Student: The target is a 3'-5' exonuclease from Burkholderiales, possibly just one domain: MSLGSGWAAIKREWSQRQLADPQWAFLWEAPPAGEWVALDVLASGRDAAHDRLLAVAAVRVAAVRVAADRVLASQRLELNLAPTGADAAGQADADRTAMAQLLQFIGPRPIVGYYLDFDLALIERAAQPLLGTGLPQPRIDVSALFHDWKFRQLPPYQQQGAVTIDLRWATLLRELGLPERESATPLDHAVQAGLAFVVLRHRLGLA

The starting minibinder is: MSETLERAVQAFLDLLHIPGVRVESFSLPEPDPDEPRVEIRVEDPGGAIPDLEDHIELPDGVRIRLTRKRR

This is the structural model for those sequences.
């Protein structure tokens, strides 16, 4: 594994020791085999440190049988975190309730997404009142899987040095045979990321 | 195969937004170069999709399996 060296394991253990509320300790349990959560967010802007999380959509993905990878649309969560006009205490309560639902939905499952670090930075900040620490789940970025798949197709002499591979969402979808959606919702994007992950698992021989 | 997959995924995404229909899953079966299949499983207990058979095969081999609530 080129990502998630011993440094990632150290960070995960350190974040567990920082956990403020033991009711969330189950997030650090070993991931169940063949289960993932794909998600996407809507944010007020592109700055994870300062912009607000407005919505989250998540859907479970499973390898249910030896041969079948599935996006489980019946096991999904859609959260609206747009400001409601409530006072600050009421808004904080609503945000905590939404994050509690999200954390329970994800559990210890690895998280799948497109440019996932941005999404998880927003989620981590929103979940700080519950956790006091970062999220422990393994992260699977479909842009990174797509890069690996494209990189492996290059002749060996081109695999040296810096290689530029187009990782734009439209390119990724087209190359994987997945449709674009003109007015995609966060749920559409979460499902599309889950499907991209399933396709890439097969193409990379990980299934 | 890519046009079949694209059409199947488009149908799956459209079904997610029909009120009263519970889209259960989208499955990619094991790779079979001779008989690739895509399956979408749908529950429509309220009959939101009229005329939907228990099994509907769309062009390009997309199959919709409907589980109906007993009356």

Where do they meet?

Tutor: The binder's first helix lies against the target's Leu178, Pro179, Arg181, Val191 and Leu195. Its first strand pairs with the target's backbone between Asp69 and Ser74. All structures and outcomes here come from computation, with no assay behind them.

Student: Do His17 to Thr and Phe26 to Trp push affinity up or down?

Tutor: Down, in the prediction. His17 hydrogen-bonds to the target's Asp188, and Phe26 rests against its Leu195. Threonine may be too short or tryptophan too bulky, but the variant has no reliable placement to examine.

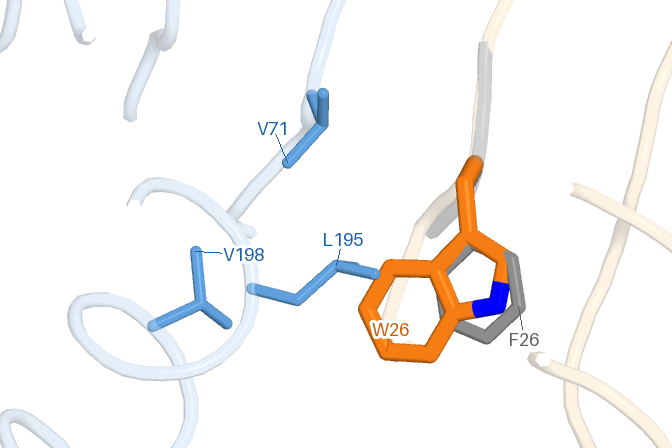
Phe26 to Trp near target Val71, Leu195 and Val198, with the old side chain gray, the new orange and the target blue. In every panel, a dashed line is a polar contact in that particular model; a bond that most other predictions lack is treated as absent in the text.

Student: Is the binder improved by Glu6 to Lys, Leu13 to Glu, Val23 to Ala and Phe26 to His?

Tutor: No, predicted binding worsens greatly. No trustworthy complex emerges. Leu13, Val23 and Phe26 cover the target's Val191, Ala73 and Leu195 respectively, so losing nonpolar surface is a plausible cause.

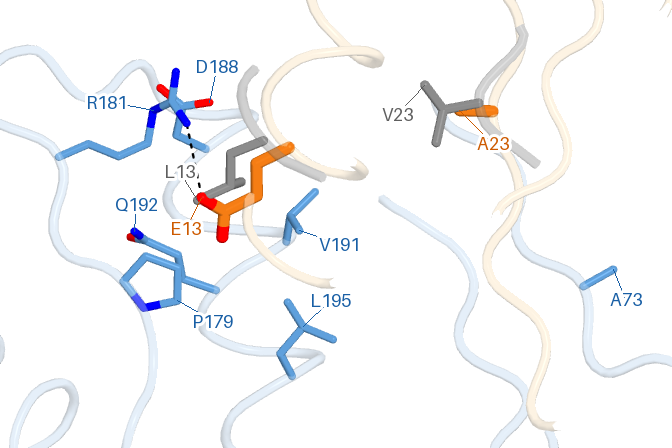
Leu13 to Glu and Val23 to Ala near target Ala73, Arg181 and Val191.

Student: Is binding preserved, improved or reduced after Leu16 to Ile and Pro29 to Glu?

Tutor: Predicted to improve. Position 16 trades the target's Val191 for its Leu187 and a backbone hydrogen bond to its Arg76. Pro29 only grazes the target, whereas Glu29 forms a salt bridge with its Arg65. Either could help, and both enter the baseline.

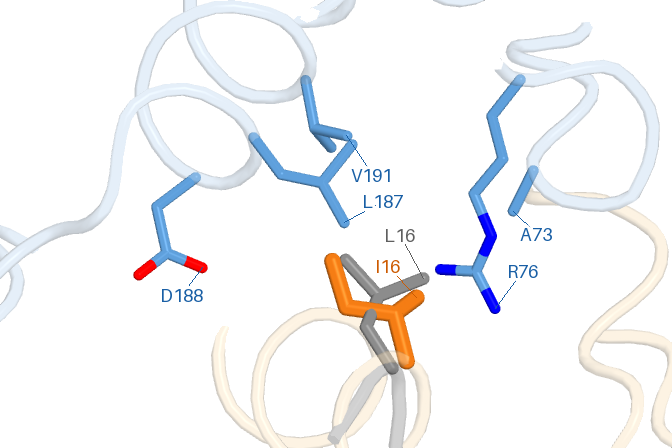
Leu16 to Ile near target Arg76, Leu187 and Val191.

Student: Would Phe12 to Asp with Glu24 to Tyr give me a better binder?

Tutor: No, a far worse one is expected, and its placement is uncertain. Phe12 nestles among the target's Val71, Ala73, Val191 and Leu195, a costly place to bury a charge. Glu24 binds through backbone, making it the weaker suspect.

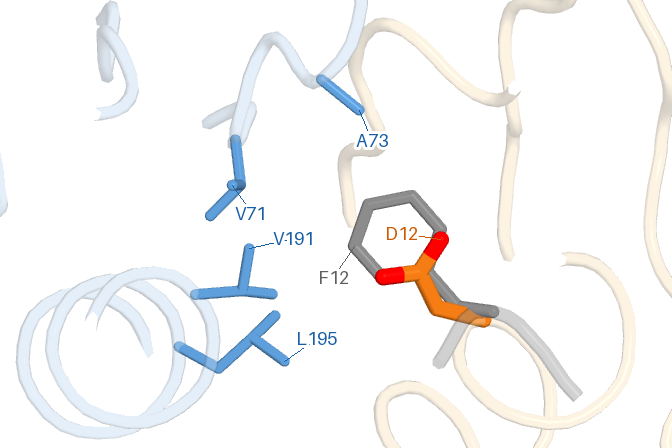
Phe12 to Asp, overlaid on the earlier pose, near target Val71, Ala73, Val191 and Leu195.

Student: After Leu28 to Val and Thr67 to Glu, does binding go down?

Tutor: Yes, computed binding drops. Leu28 reaches the target's Val198, Val199 and His202; of these, the shorter valine keeps only Val198. Binder position 67 makes no lasting contact either way, so lost reach seems likelier to matter.

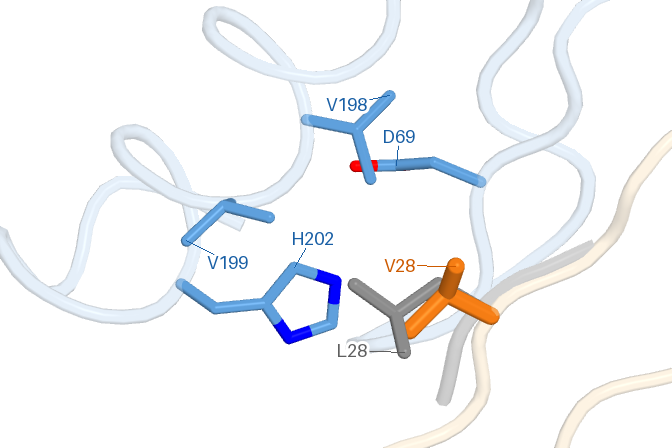
Leu28 to Val near target Val198, Val199 and His202.

Student: Which way do Ser25 to Glu and Glu29 to Arg move affinity?

Tutor: Down, as modelled. Glu25 gains a salt bridge to the target's Arg70, but Ser27 loses its hydrogen bond there. Reversing the charge at 29 also removes the bridge to the target's Arg65. A new charge pair need not be a net gain.

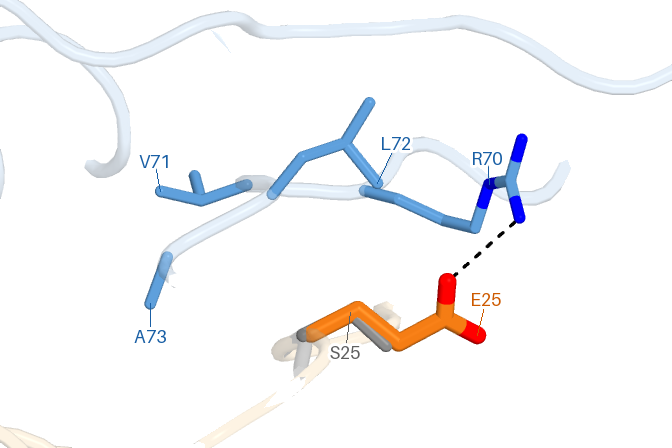
Ser25 to Glu near target Arg70 and Leu72.

Student: Do Leu28 to Ala and Glu29 to Asp improve the binder?

Tutor: No, predicted binding falls sharply. Ala28 loses the target's Val198, Val199 and His202, plus the backbone bond to its Asp69. Asp29 keeps the charge but not the bridge to target Arg65. Shorter side chains seem to loosen this end of the strand.

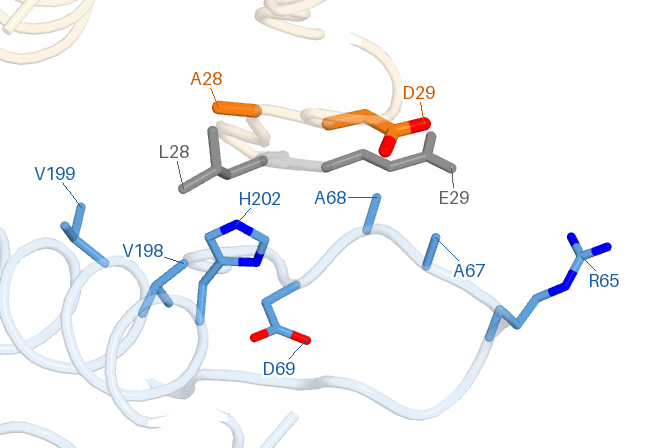
Leu28 to Ala and Glu29 to Asp near target Arg65, Asp69 and Val198.

Student: How does binding fare after His17 to Asp and Phe26 to Pro?

Tutor: Greatly reduced in the prediction, which cannot settle on an arrangement. Asp17 would face the target's like-charged Asp188. Proline lacks the backbone NH for strand pairing, where Phe26 bonds to the target's Val71. Either could be responsible.

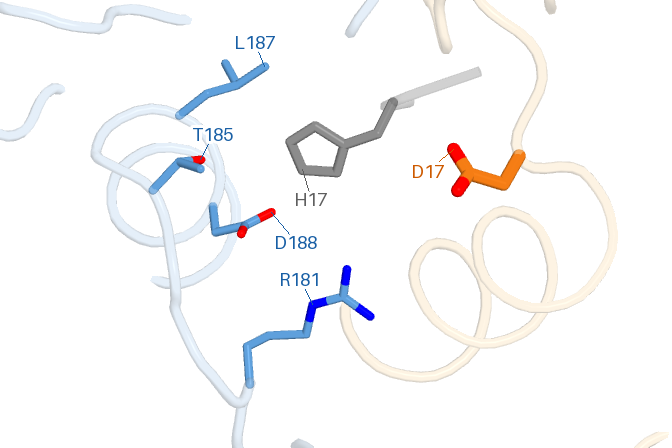
His17 to Asp, overlaid on the earlier pose, near target Arg181 and Asp188.

Student: Would Thr4 to Ile, Ile49 to Val, Asp54 to Thr and Glu57 to Val make a better binder?

Tutor: Yes, a better one is predicted, and this becomes the baseline. None of these positions holds a steady target contact, before or after. Ile16 shifts toward the target's Ala73 and Glu6 regains a backbone bond to its Gly177, but the contacts don't really explain the gain.

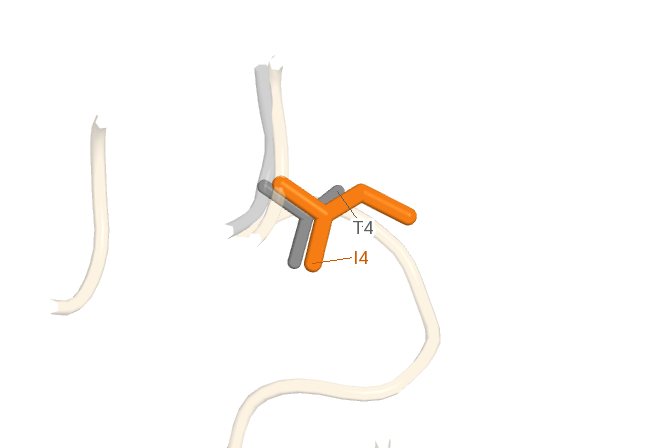
Thr4 to Ile, with no target residue close enough to draw.

Student: Does binding drop with Gln10 to Ile, His17 to Phe, Glu29 to Pro and Glu30 to Ala?

Tutor: Yes, steeply, in the prediction. Ile10 still touches the target's Pro179, and Glu29 has little contact to lose in this baseline. But Phe17 cannot hydrogen-bond to the target's Asp188, and Ala30 gives up its His202 and the salt bridge to its Arg203. Those polar losses probably matter.

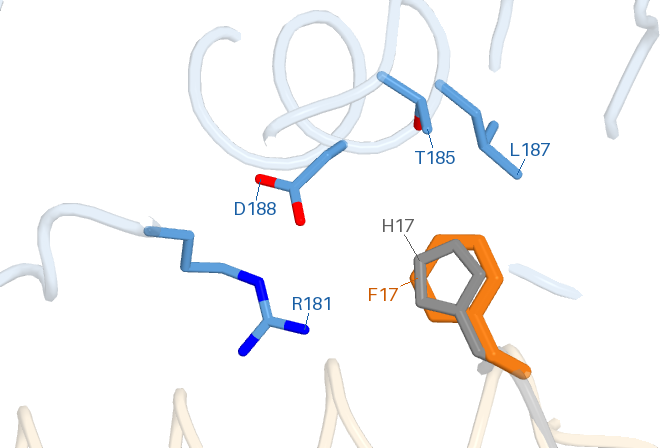
His17 to Phe near target Leu187 and Asp188.

Student: Do Leu13 to Arg and Glu30 to Gln raise or lower affinity?

Tutor: They lower predicted affinity severely, leaving no dependable complex. Leu13 lies against the target's Val191 and Arg181, where another arginine could be repelled. Neutral Gln30 cannot keep the salt bridge to target Arg203.

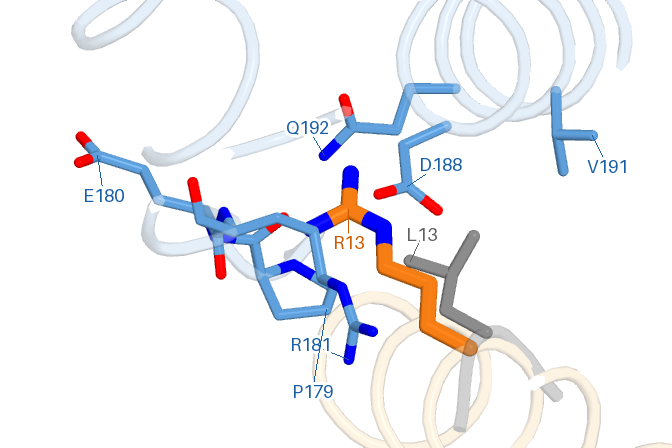
Leu13 to Arg, overlaid on the earlier pose, near target Arg181 and Val191.

Student: Is the binder improved by Glu24 to Phe and Ser25 to His?

Tutor: It appears not; predicted binding is about level, so the baseline stays. Phe24 keeps the backbone bonds to the target's Ala73 and Ser74, while His25 keeps its Leu72 and adds its Arg70. Backbone pairing may make these side chains less important.

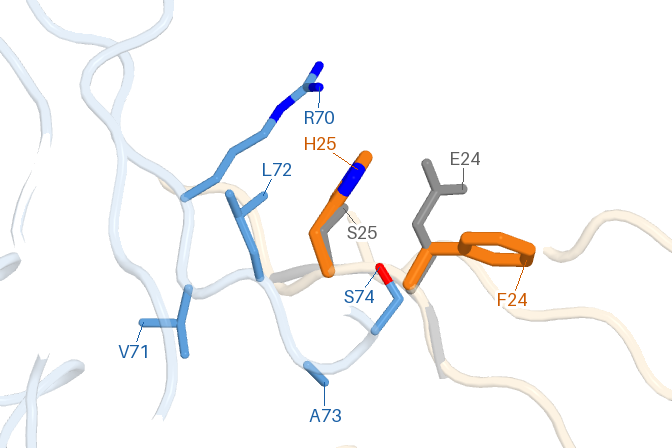
Glu24 to Phe and Ser25 to His near target Arg70, Leu72 and Ser74.

Student: Is binding preserved following Asp14 to Gly and Leu28 to Ser?

Tutor: No, computed binding is much reduced. Gly14 loses the salt bridge to the target's Arg181. Small, polar Ser28 only brushes its Asp69 and Val198, and strand pairing also frays at Glu24. Every variant shortening Leu28 fares worse, though each carries another swap.

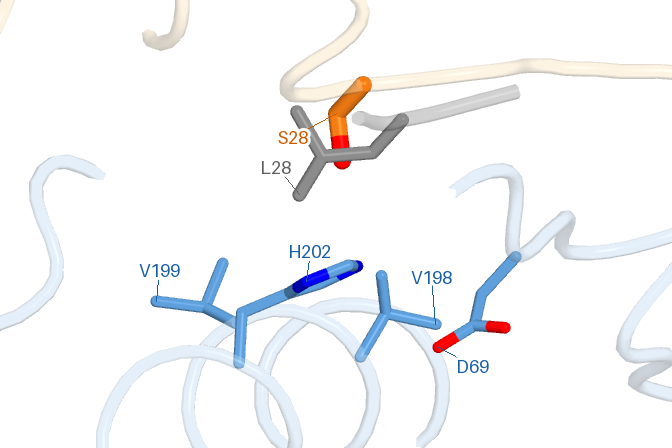
Leu28 to Ser near target Asp69, Val198 and His202.

Student: Should I order Leu5 to Ala, Val23 to Ser, Phe26 to Asp and Pro33 to Gln?

Tutor: Expect a far worse binder, with no credible modelled placement. The original residues touch the target's Leu178, Ala73, Leu195 and Arg203 respectively. Smaller or more polar replacements probably cover that surface poorly.

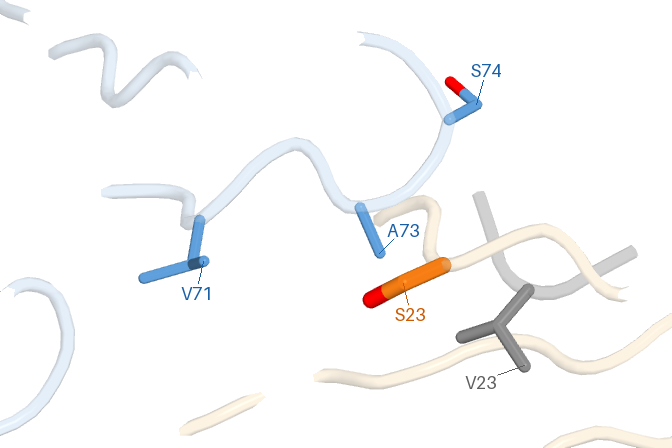
Val23 to Ser, overlaid on the earlier pose, near target Ala73 and Ser74.

Student: And after Met1 to Ser and Phe12 to Ala, does binding go down?

Tutor: Yes, far down, as predicted. Ser1 lets go of the target's Leu176, Gly177 and Arg203. Ala12 leaves Phe12's hydrophobic site empty, and nearby Val9 and Ile16 lose contacts too. This suggests position 12 needs bulk as well as nonpolar character.

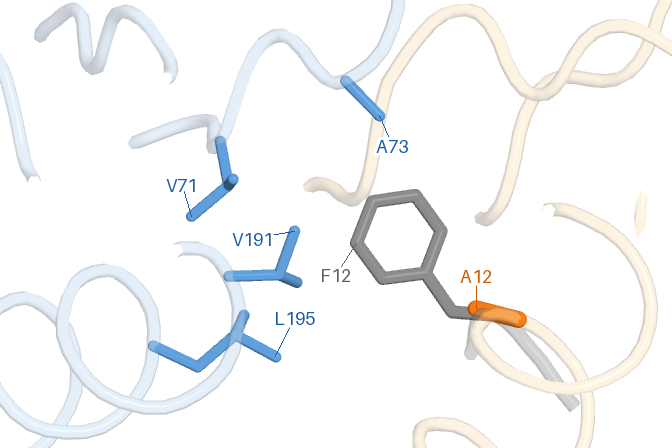
Phe12 to Ala near target Val71, Ala73, Val191 and Leu195.

Student: Which design comes out best?

Tutor: The one carrying Ile4, Ile16, Glu29, Val49, Thr54 and Val57, with a confidently predicted interface far better than the start: MSEILERAVQAFLDLIHIPGVRVESFSLEEPDPDEPRVEIRVEDPGGAVPDLETHIVLPDGVRIRLTRKRR

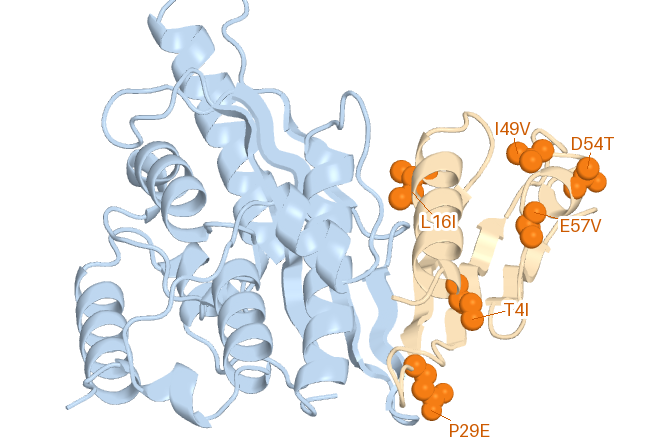
The final complex, target pale blue and binder pale orange, with side chains changed from the start as orange spheres.

Student: What does this target want from a binder?

Tutor: Swaps always come in groups, so individual roles are inferred. The predictions favor large hydrophobic side chains at binder positions 12, 13, 26 and 28, covering the target's Val191, Leu195 and Val198, supported by Leu5, Val9, Ile16 and Val23. They favor unbroken backbone pairing along binder residues 23 to 28, with latitude in the side chains at 24 and 25.

Around that core, they favor Asp14 facing the target's Arg181, His17 facing its Asp188, and Glu30 facing its Arg203. Avoid shrinking or charging the hydrophobic core, putting proline within the paired stretch, or placing like charges opposite each other.